The target here is CcmA, a cell shape determination protein from Pseudomonadota and a member of the bactofilin family of bacterial cytoskeletal proteins; the stretch used may be just one domain of it. Every structure and every ranking below is a model's prediction, not a laboratory result, so whether any of these designs really binds is unknown.

Target: MESHGGKIEGPFAVDRDLTIHGMVAGQATVRSGCRLVLRGTVTSDLVIEPGAYAAVHGMVNGTVINQGGHVEIHGMVGAVVDTAPSSRTVIAHGAVITRRT
Starting binder: SEQERILNLLERALDEEADEFGLSERTQRELRELIERARREGLSLEEIAREIMRIQAELLYENPEADIEGFNEFILRVFSQ

A model of the two together, with the target as the first chain:
């Protein structure tokens, strides 16, 4: 899987299978059919298109907006919103959601 | 409170583990200053997390090669307890 270690100015589209170790300064969107492994940080929202996959091991400052993909949350995120019946979001043991209560 | 628990854990982690995770002296100082302010001002967990991410952003701005993954591992270890 391709890796990216530096800073990316958002908005940024994940349009191939990608591991991000660095930072997306802004919004990131995972396109349909693409897989993201996030070990770094997204400073705004992370949007998951229908048929996309994301594993969040790092941080999302904003909201993980799951529009119909599969999301696994292991790290720290601000909030999680599922917007479609096909949205499959798993919040793993040890995950942190900072805006939840 | 949950904020008090997290702040106590973060302070202990800074004392015992920060060097192991590669946190610079400056980063450690910034986090200690955040702890002091959070206690004084009664910051919420959300506000504390936002400030931690701001510190991370400044770290990367000053050093594009900064270990963001290591910083995240350190923080998550504290917040997940």
């Amino acid at each position: 899987m391709e890796s990216h270690g530096g800073k990316i100015e958002g908005p940024f589209a994940v349009d191939r299978d990608l591991t991000i170790h660095g930072m997306v300064a802004g919004q990131a969107t995972v396109r349909s059919g693409c897989r993201l492994v996030l070990r770094g940080t997204v400073t705004s929202d992370l949007v998951i298109e229908p048929g996309a996959y994301a594993a969040v091991h790092g941080m999302v400052n904003g909201t993980v907006i799951n529009q119909g993909g599969h999301v696994e949350i292991h790290g720290m995120v601000g909030a999680v919103v599922d917007t479609a019946p096909s949205s499959r979001t798993v919040i793993a043991h040890g995950a942190v959601i900072t805006r939840r209560t | 409170s949950e904020q008090e628990r997290i702040l106590n854990l973060l302070e202990r982690a800074l004392d015992e583990e920060a060097d192991e995770f590669g946190l610079s002296e400056r980063t450690q100082r910034e986090l200690r200053e955040l702890i002091e302010r959070a206690r004084r001002e009664g910051l919420s967990l959300e506000e504390i997390a936002r400030e931690i991410m701001r510190i991370q952003a400044e770290l990367l701005y000053e050093n594009p090669e900064a270990d963001i993954e290591g910083f995240n591992e350190f923080i998550l270890r504290v917040f997940s307890q």

The binder is an 81-residue helical minibinder that meets the target through its third and fourth helices. On helix 3, Glu46 pairs with target Arg99, Met53 sits against target Met59, Asn61 and Met76, and Gln56 hydrogen-bonds to target Thr41. On helix 4, Glu69 and Asn72 cover the target's His21, Arg39, Gly40 and Thr41, while Phe79 and Ser80 lie near target Met76, Gly94 and Val96. Each round changes one or two binder residues in the working design, meaning the best one so far, and a change is carried forward only if it ranks better.

Round 1 is E46D/E69D, which shortens two acids on neighboring helices. It ranks far worse. Glu46 had a salt bridge with target Arg99; Asp46 loses it and touches Thr98 instead. Asp69 forms a salt bridge with target Arg39 but gives up the hydrogen bond to His21. The shorter side chains probably reach less well, though the pair can't say which one matters more.

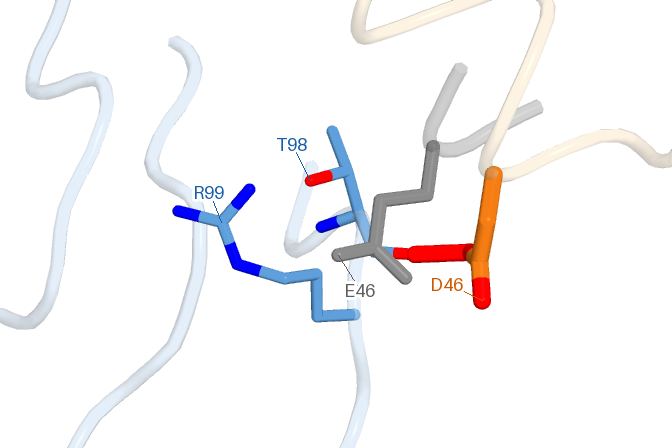
E46D, with target Thr98 and Arg99; the old side chain is gray, the new one orange and the target blue. Each close-up shows one of several predicted models, with close polar atoms joined by dashes; the text counts only contacts that most of the models share.

Round 2 is R50Q, on helix 3. The calculation favors it, and Gln50 joins the working design. Arg50 sat close to target Arg99, positive beside positive, while Gln50 only grazes Asn61. With so little new contact, the likely gain is relief from charge repulsion.

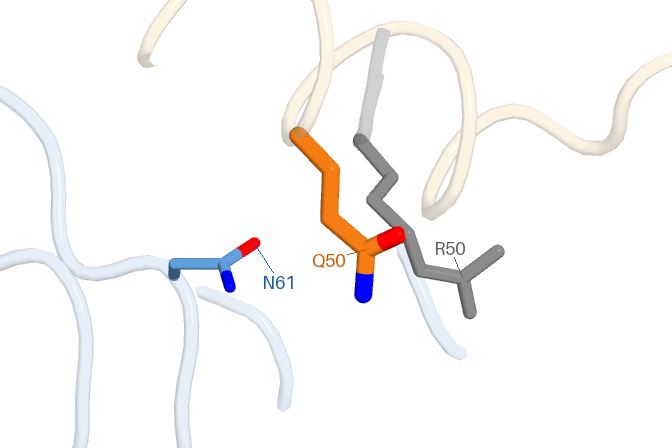
R50Q, with target Asn61.

Round 3 takes E69N alone, on helix 4. Computed binding goes down by a large margin. In the working design Glu69 hydrogen-bonds to target His21 and pairs with Arg39; Asn69 makes only glancing contact there, and the binder shifts in its predicted pose. Asparagine is polar but uncharged, so losing the negative charge opposite Arg39 is a reasonable explanation.

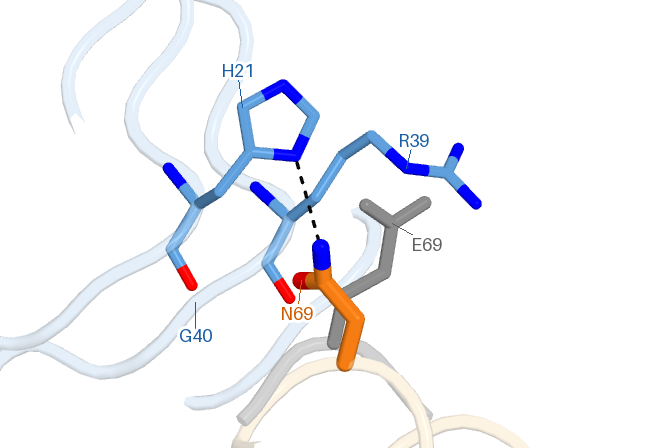
E69N, with target His21, Arg39 and Gly40.

Round 4 is S80L, near the end of helix 4. It ranks worse. Both Ser80 and Leu80 rest on target Gly94, so the larger side chain gains no new partner of its own. Meanwhile the pose moves and Glu46 loses its salt bridge with Arg99. Leucine's extra bulk may be what pushes the helix.

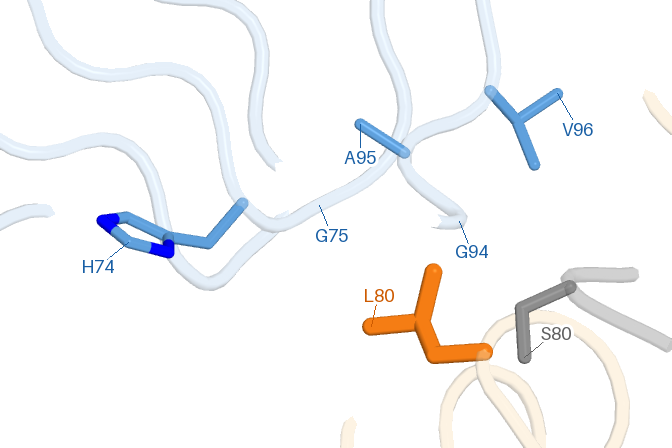
S80L, with target His74, Gly75, Gly94, Ala95 and Val96.

Round 5 is E69N/N72A, and the calculation strongly disfavors it. Asn72 had been hydrogen-bonding through its side chain to the backbone of target Arg39 and Gly40, and also to Thr41. Ala72 keeps only a contact with Met59, and Asn69 again touches its surroundings weakly. Alanine's side chain can't hydrogen-bond, which probably hurts, but E69N already ranked far worse by itself, so this pair doesn't isolate position 72.

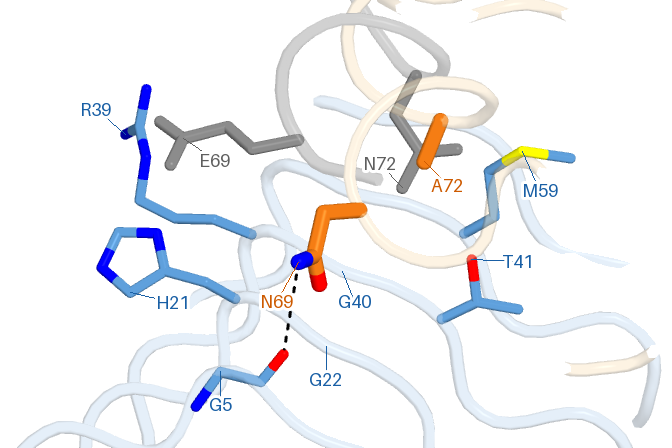
E69N/N72A, with target residues including His21, Arg39, Gly40, Thr41 and Met59.

Round 6, P64G, changes the loop between helices 3 and 4. The result ranks far worse. Pro64 scarcely meets the target, brushing Gly6, and Gly64 doesn't meet it at all, so direct contact doesn't explain the size of the drop. Proline is stiff and glycine flexible; a looser link between the two binding helices is a plausible cause.

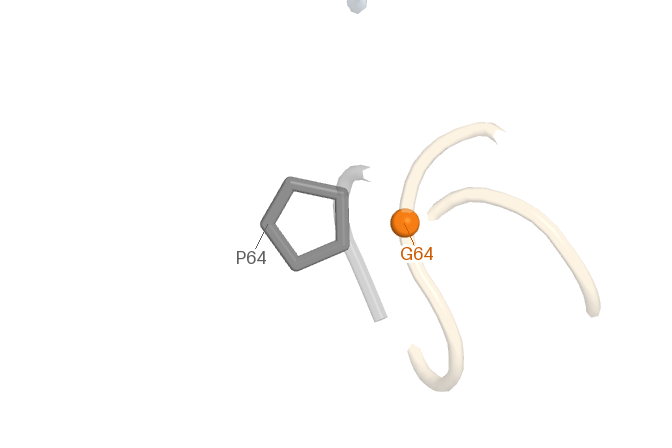
P64G, in the binder's loop, where no target residue is close enough to be drawn.

Round 7 is A49H/A57G, two changes on helix 3. Computed binding goes down. His49 actually gains contacts, touching target Asn61, Met76, Val77 and Thr98 and hydrogen-bonding to Thr98, where Ala49 had little. Gly57 loses most of Ala57's contact with Met23, and Glu69 loses its salt bridge with Arg39. Glycine tends to loosen a helix, which may contribute, but the two changes can't be separated.

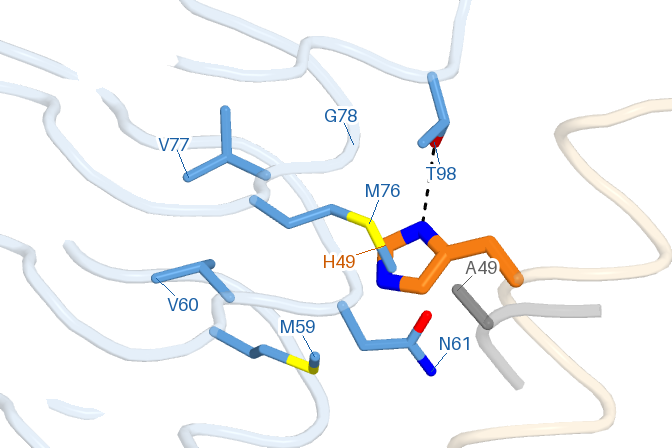
A49H, with target residues including Met59, Asn61, Met76, Val77 and Thr98.

Round 8 is E69V/N72S. It ranks far worse. Val69 still touches target His21 but has nothing to offer Arg39, and Ser72 keeps one hydrogen bond, to the backbone of Arg39, while losing those to Gly40 and Thr41. The pose shifts too. Swapping an acid for a greasy side chain beside an arginine likely costs a good deal, though Ser72 may share the blame.

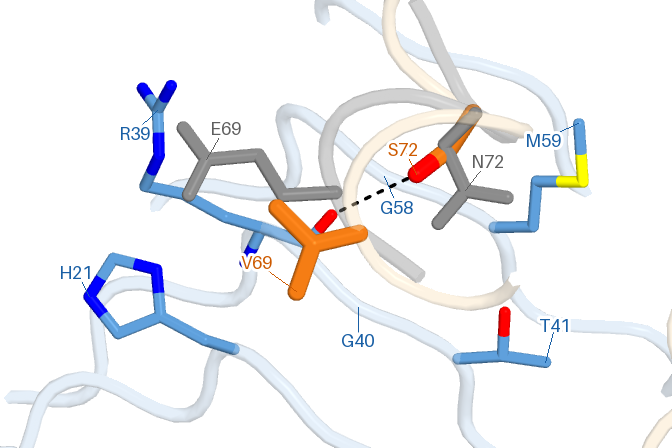
E69V/N72S, with target His21, Arg39, Gly40, Thr41, Gly58 and Met59.

Round 9 returns to the end of helix 4 with S80R. The calculation disfavors it. On paper the contacts improve: Arg80 still rests on Gly94 and adds hydrogen bonds to the backbone of target His74 and Gly94. The losses elsewhere are small, Leu60 from Gly6 and Asn72 from Gly58. Perhaps fitting a long, charged side chain here costs more than those bonds return.

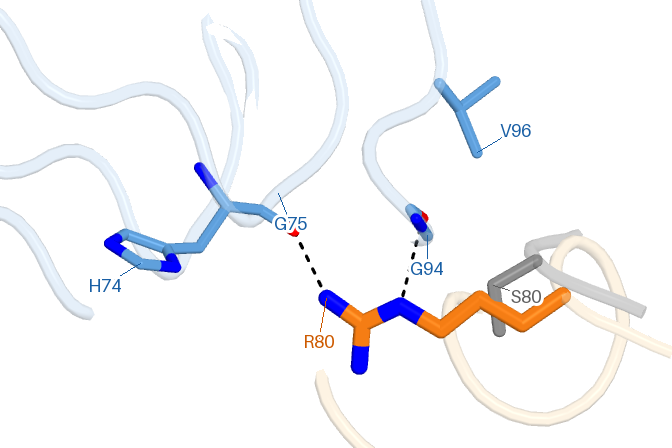
S80R, with target His74, Gly75, Gly94 and Val96.

Round 10 is N72L/S80H, and it ranks worse. Leu72 keeps the contacts with target Gly58 and Met59 but drops all of Asn72's hydrogen bonds. His80 gains hydrogen bonds to the backbone of Gly94 and Ala95. The pose moves, and Met53 loses Thr41 and Met59. Leucine can't replace asparagine's polar contacts, a likely cost, but the share due to each change is unknown.

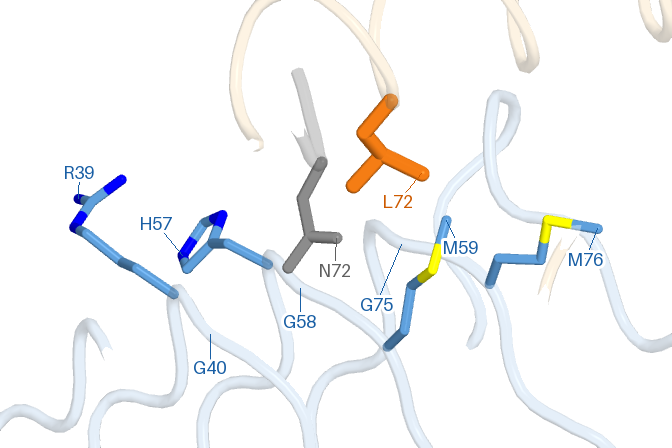
N72L, with target residues including Arg39, Gly40, Gly58, Met59 and Met76.

Round 11 is E69Q/L76P, both on helix 4. Computed binding falls far below that of the working design. Gln69 is as long as glutamate but uncharged, and it barely meets His21, with Arg39 left unpaired. Pro76 still touches target Gly75, as Leu76 did. Proline generally disrupts helices, so it may be disturbing the whole segment; the lost charge at 69 is an equally fair suspect.

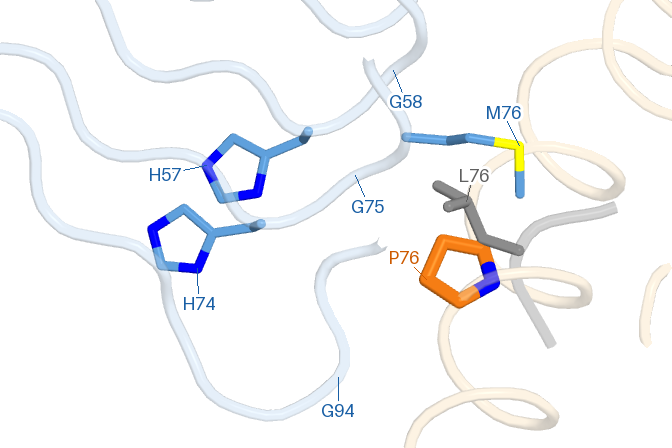
L76P, with target His57, Gly58, His74, Gly75, Met76 and Gly94.

Round 12 is E46L/F79Y. It ranks far worse. Leu46 lies against target Thr98 and Arg99 but can't form Glu46's salt bridge. Tyr79 keeps Met76 and adds Val96, so its contacts look sound. The missing charge opposite Arg99 is the simpler suspicion, not a proven cause, since the changes came together.

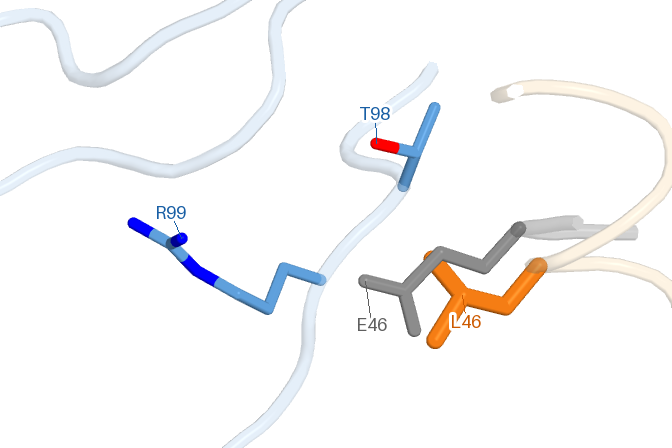
E46L, with target Thr98 and Arg99 and the old binder laid onto the new pose.

Round 13 is L60I, near the end of helix 3. The calculation disfavors it heavily. Leu60 touches target Gly6 and Met23, and Ile60 keeps only Met23. That is a small loss for a large drop, and the contacts don't really explain it. Isoleucine carries its bulk closer to the backbone, which may fit less well.

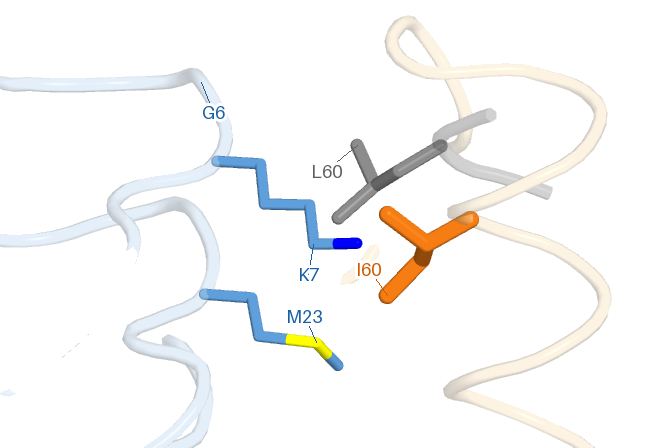
L60I, with target Gly6, Lys7 and Met23.

Round 14, I68T, sits at the start of helix 4. It ranks far worse. Ile68 presses against target Gly22 and Gly40, whereas Thr68 makes only slight contact with His21, Arg39 and Gly40. Asn72 also loses its hydrogen bond to Thr41. Threonine is smaller and more polar, so a weaker greasy contact is the likely reason.

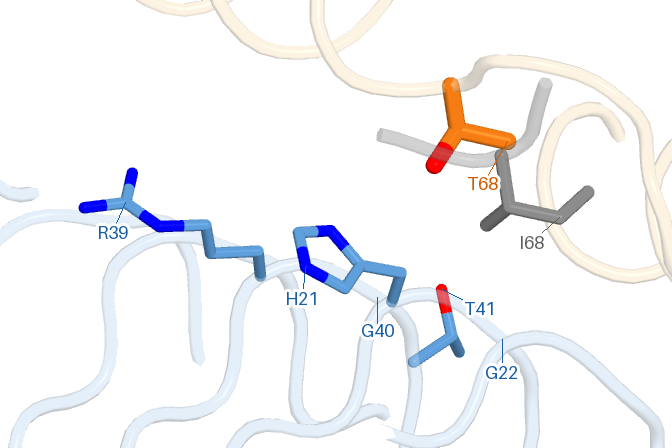
I68T, with target His21, Gly22, Arg39, Gly40 and Thr41.

Round 15 is Q56N, on helix 3. It ranks about level with the working design, which therefore stays as it is. Asn56 keeps the hydrogen bond to target Thr41 and also touches Met59. Around it, Met53 gains a backbone hydrogen bond to Asn61 while Glu46 loses its salt bridge with Arg99. Both side chains carry the same amide group, which may be why so little changes.

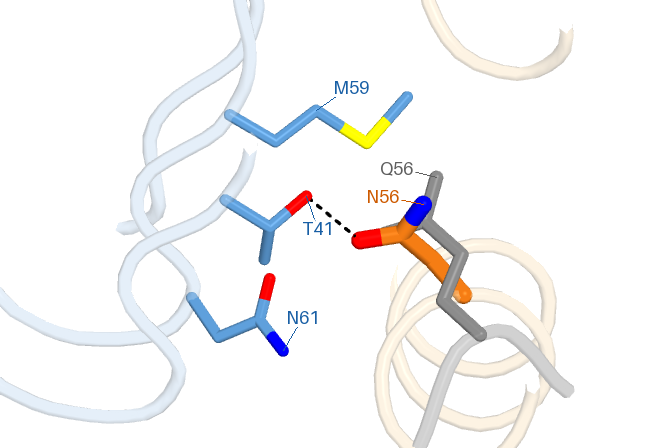
Q56N, with target Thr41, Met59 and Asn61 and the old binder laid onto the new pose.

Round 16 tests N72S by itself. Computed binding drops a long way. Ser72 still touches target Met59, but every hydrogen bond Asn72 made to Arg39, Gly40 and Thr41 is gone. Serine is polar but shorter, so reach is the probable problem.

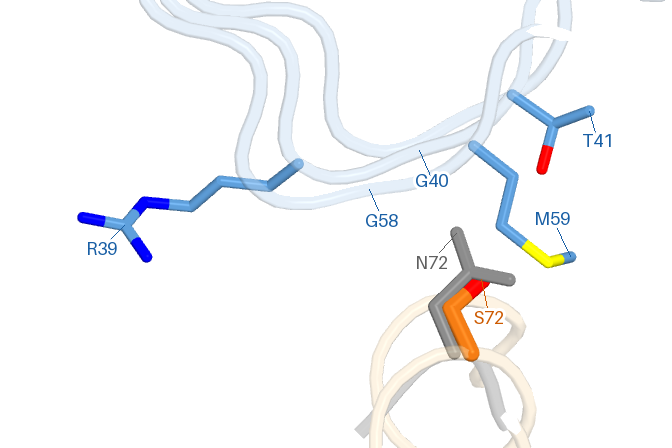
N72S, with target Arg39, Gly40, Thr41, Gly58 and Met59.

Round 17 is L45D, on helix 3. It ranks far worse. Leu45 only grazes target Thr98 and Asp45 makes no steady contact, so the interface gives little explanation. A charge replacing a greasy side chain may instead upset the binder's own packing, but the contacts can't confirm that.

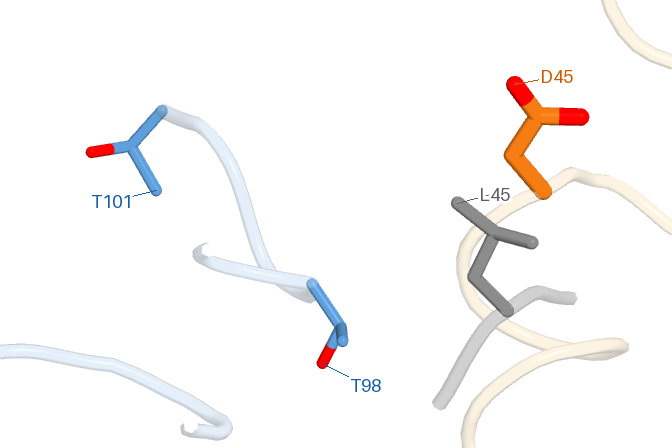
L45D, with target Thr98 and Thr101.

Round 18 is I52V/L60A, trimming two greasy side chains on helix 3. The calculation favors it, so Val52 and Ala60 join Gln50 in the working design. Neither position gains contact: Val52 no longer touches Met59, and Ala60 merely grazes Met23. Elsewhere Met53 gains a backbone hydrogen bond to target Asn61, while Glu46 loses its salt bridge with Arg99. Less bulk may let helix 3 settle better, but the contacts don't prove it, and neither change can claim the gain alone.

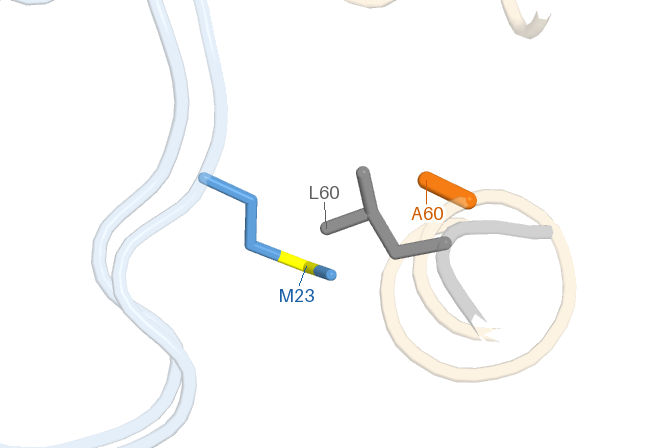
L60A, with target Met23 and the old binder laid onto the new pose.

Round 19 is Y61L/S80R, and it ranks far worse. Tyr61 touches target Lys7, Glu9, Met23 and Ala25 and hydrogen-bonds to Glu9; Leu61 keeps only the backbone hydrogen bond to Lys7. Arg80 makes the same backbone hydrogen bonds to His74 and Gly94 as before. Losing the large aromatic ring and its hydroxyl is probably costly, though S80R was already disfavored in an earlier background.

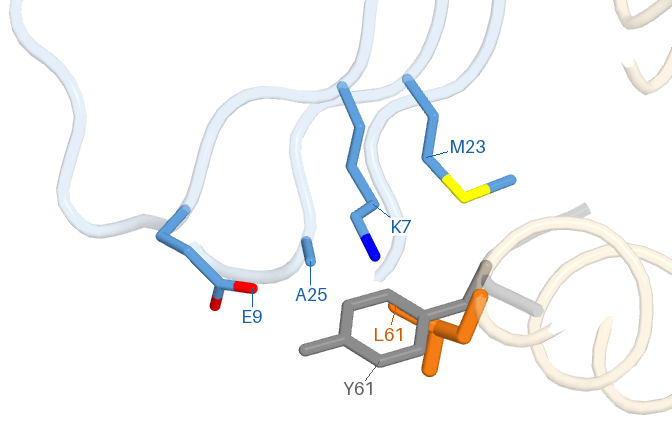
Y61L, with target Lys7, Glu9, Met23 and Ala25.

The best design overall is therefore the start plus R50Q/I52V/L60A, and it ranks far better than the start.

Final binder: SEQERILNLLERALDEEADEFGLSERTQRELRELIERARREGLSLEEIAQEVMRIQAELAYENPEADIEGFNEFILRVFSQ

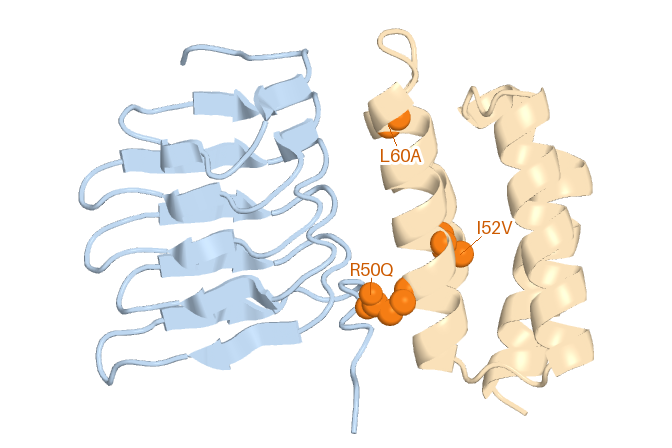
The whole final complex, with the target pale blue, the binder pale orange and the side chains that differ from the start as orange spheres.

So what does this target want? The predictions favor a polar grip on its His21 to Thr41 edge, made from helix 4. Keep glutamate at 69: Asn alone ranks far worse, and Asp, Val and Gln fail in pairs. Keep asparagine at 72, since Ser alone loses the hydrogen bonds and ranks far worse, and Ala and Leu do no better in company. Position 68 wants a greasy side chain against Gly22 and Gly40, and Tyr61 looks valuable over Lys7, Glu9, Met23 and Ala25, although its only test was shared. At 56, either Gln or Asn can serve Thr41.

Near Arg99, avoid positive charge at 50. An acid at 46 seems sensible, but both of its tests were paired, and the final design keeps Glu46 in contact with Arg99 without the salt bridge. Keep 80 small beside Gly94: Leu and Arg each rank worse alone, even when Arg adds hydrogen bonds. At 60, Ile is disfavored while Ala is accepted alongside I52V, so filling that spot isn't essential. Finally, leave Pro64 and Leu45 alone; they hardly touch the target, yet changing either is predicted to cost a lot.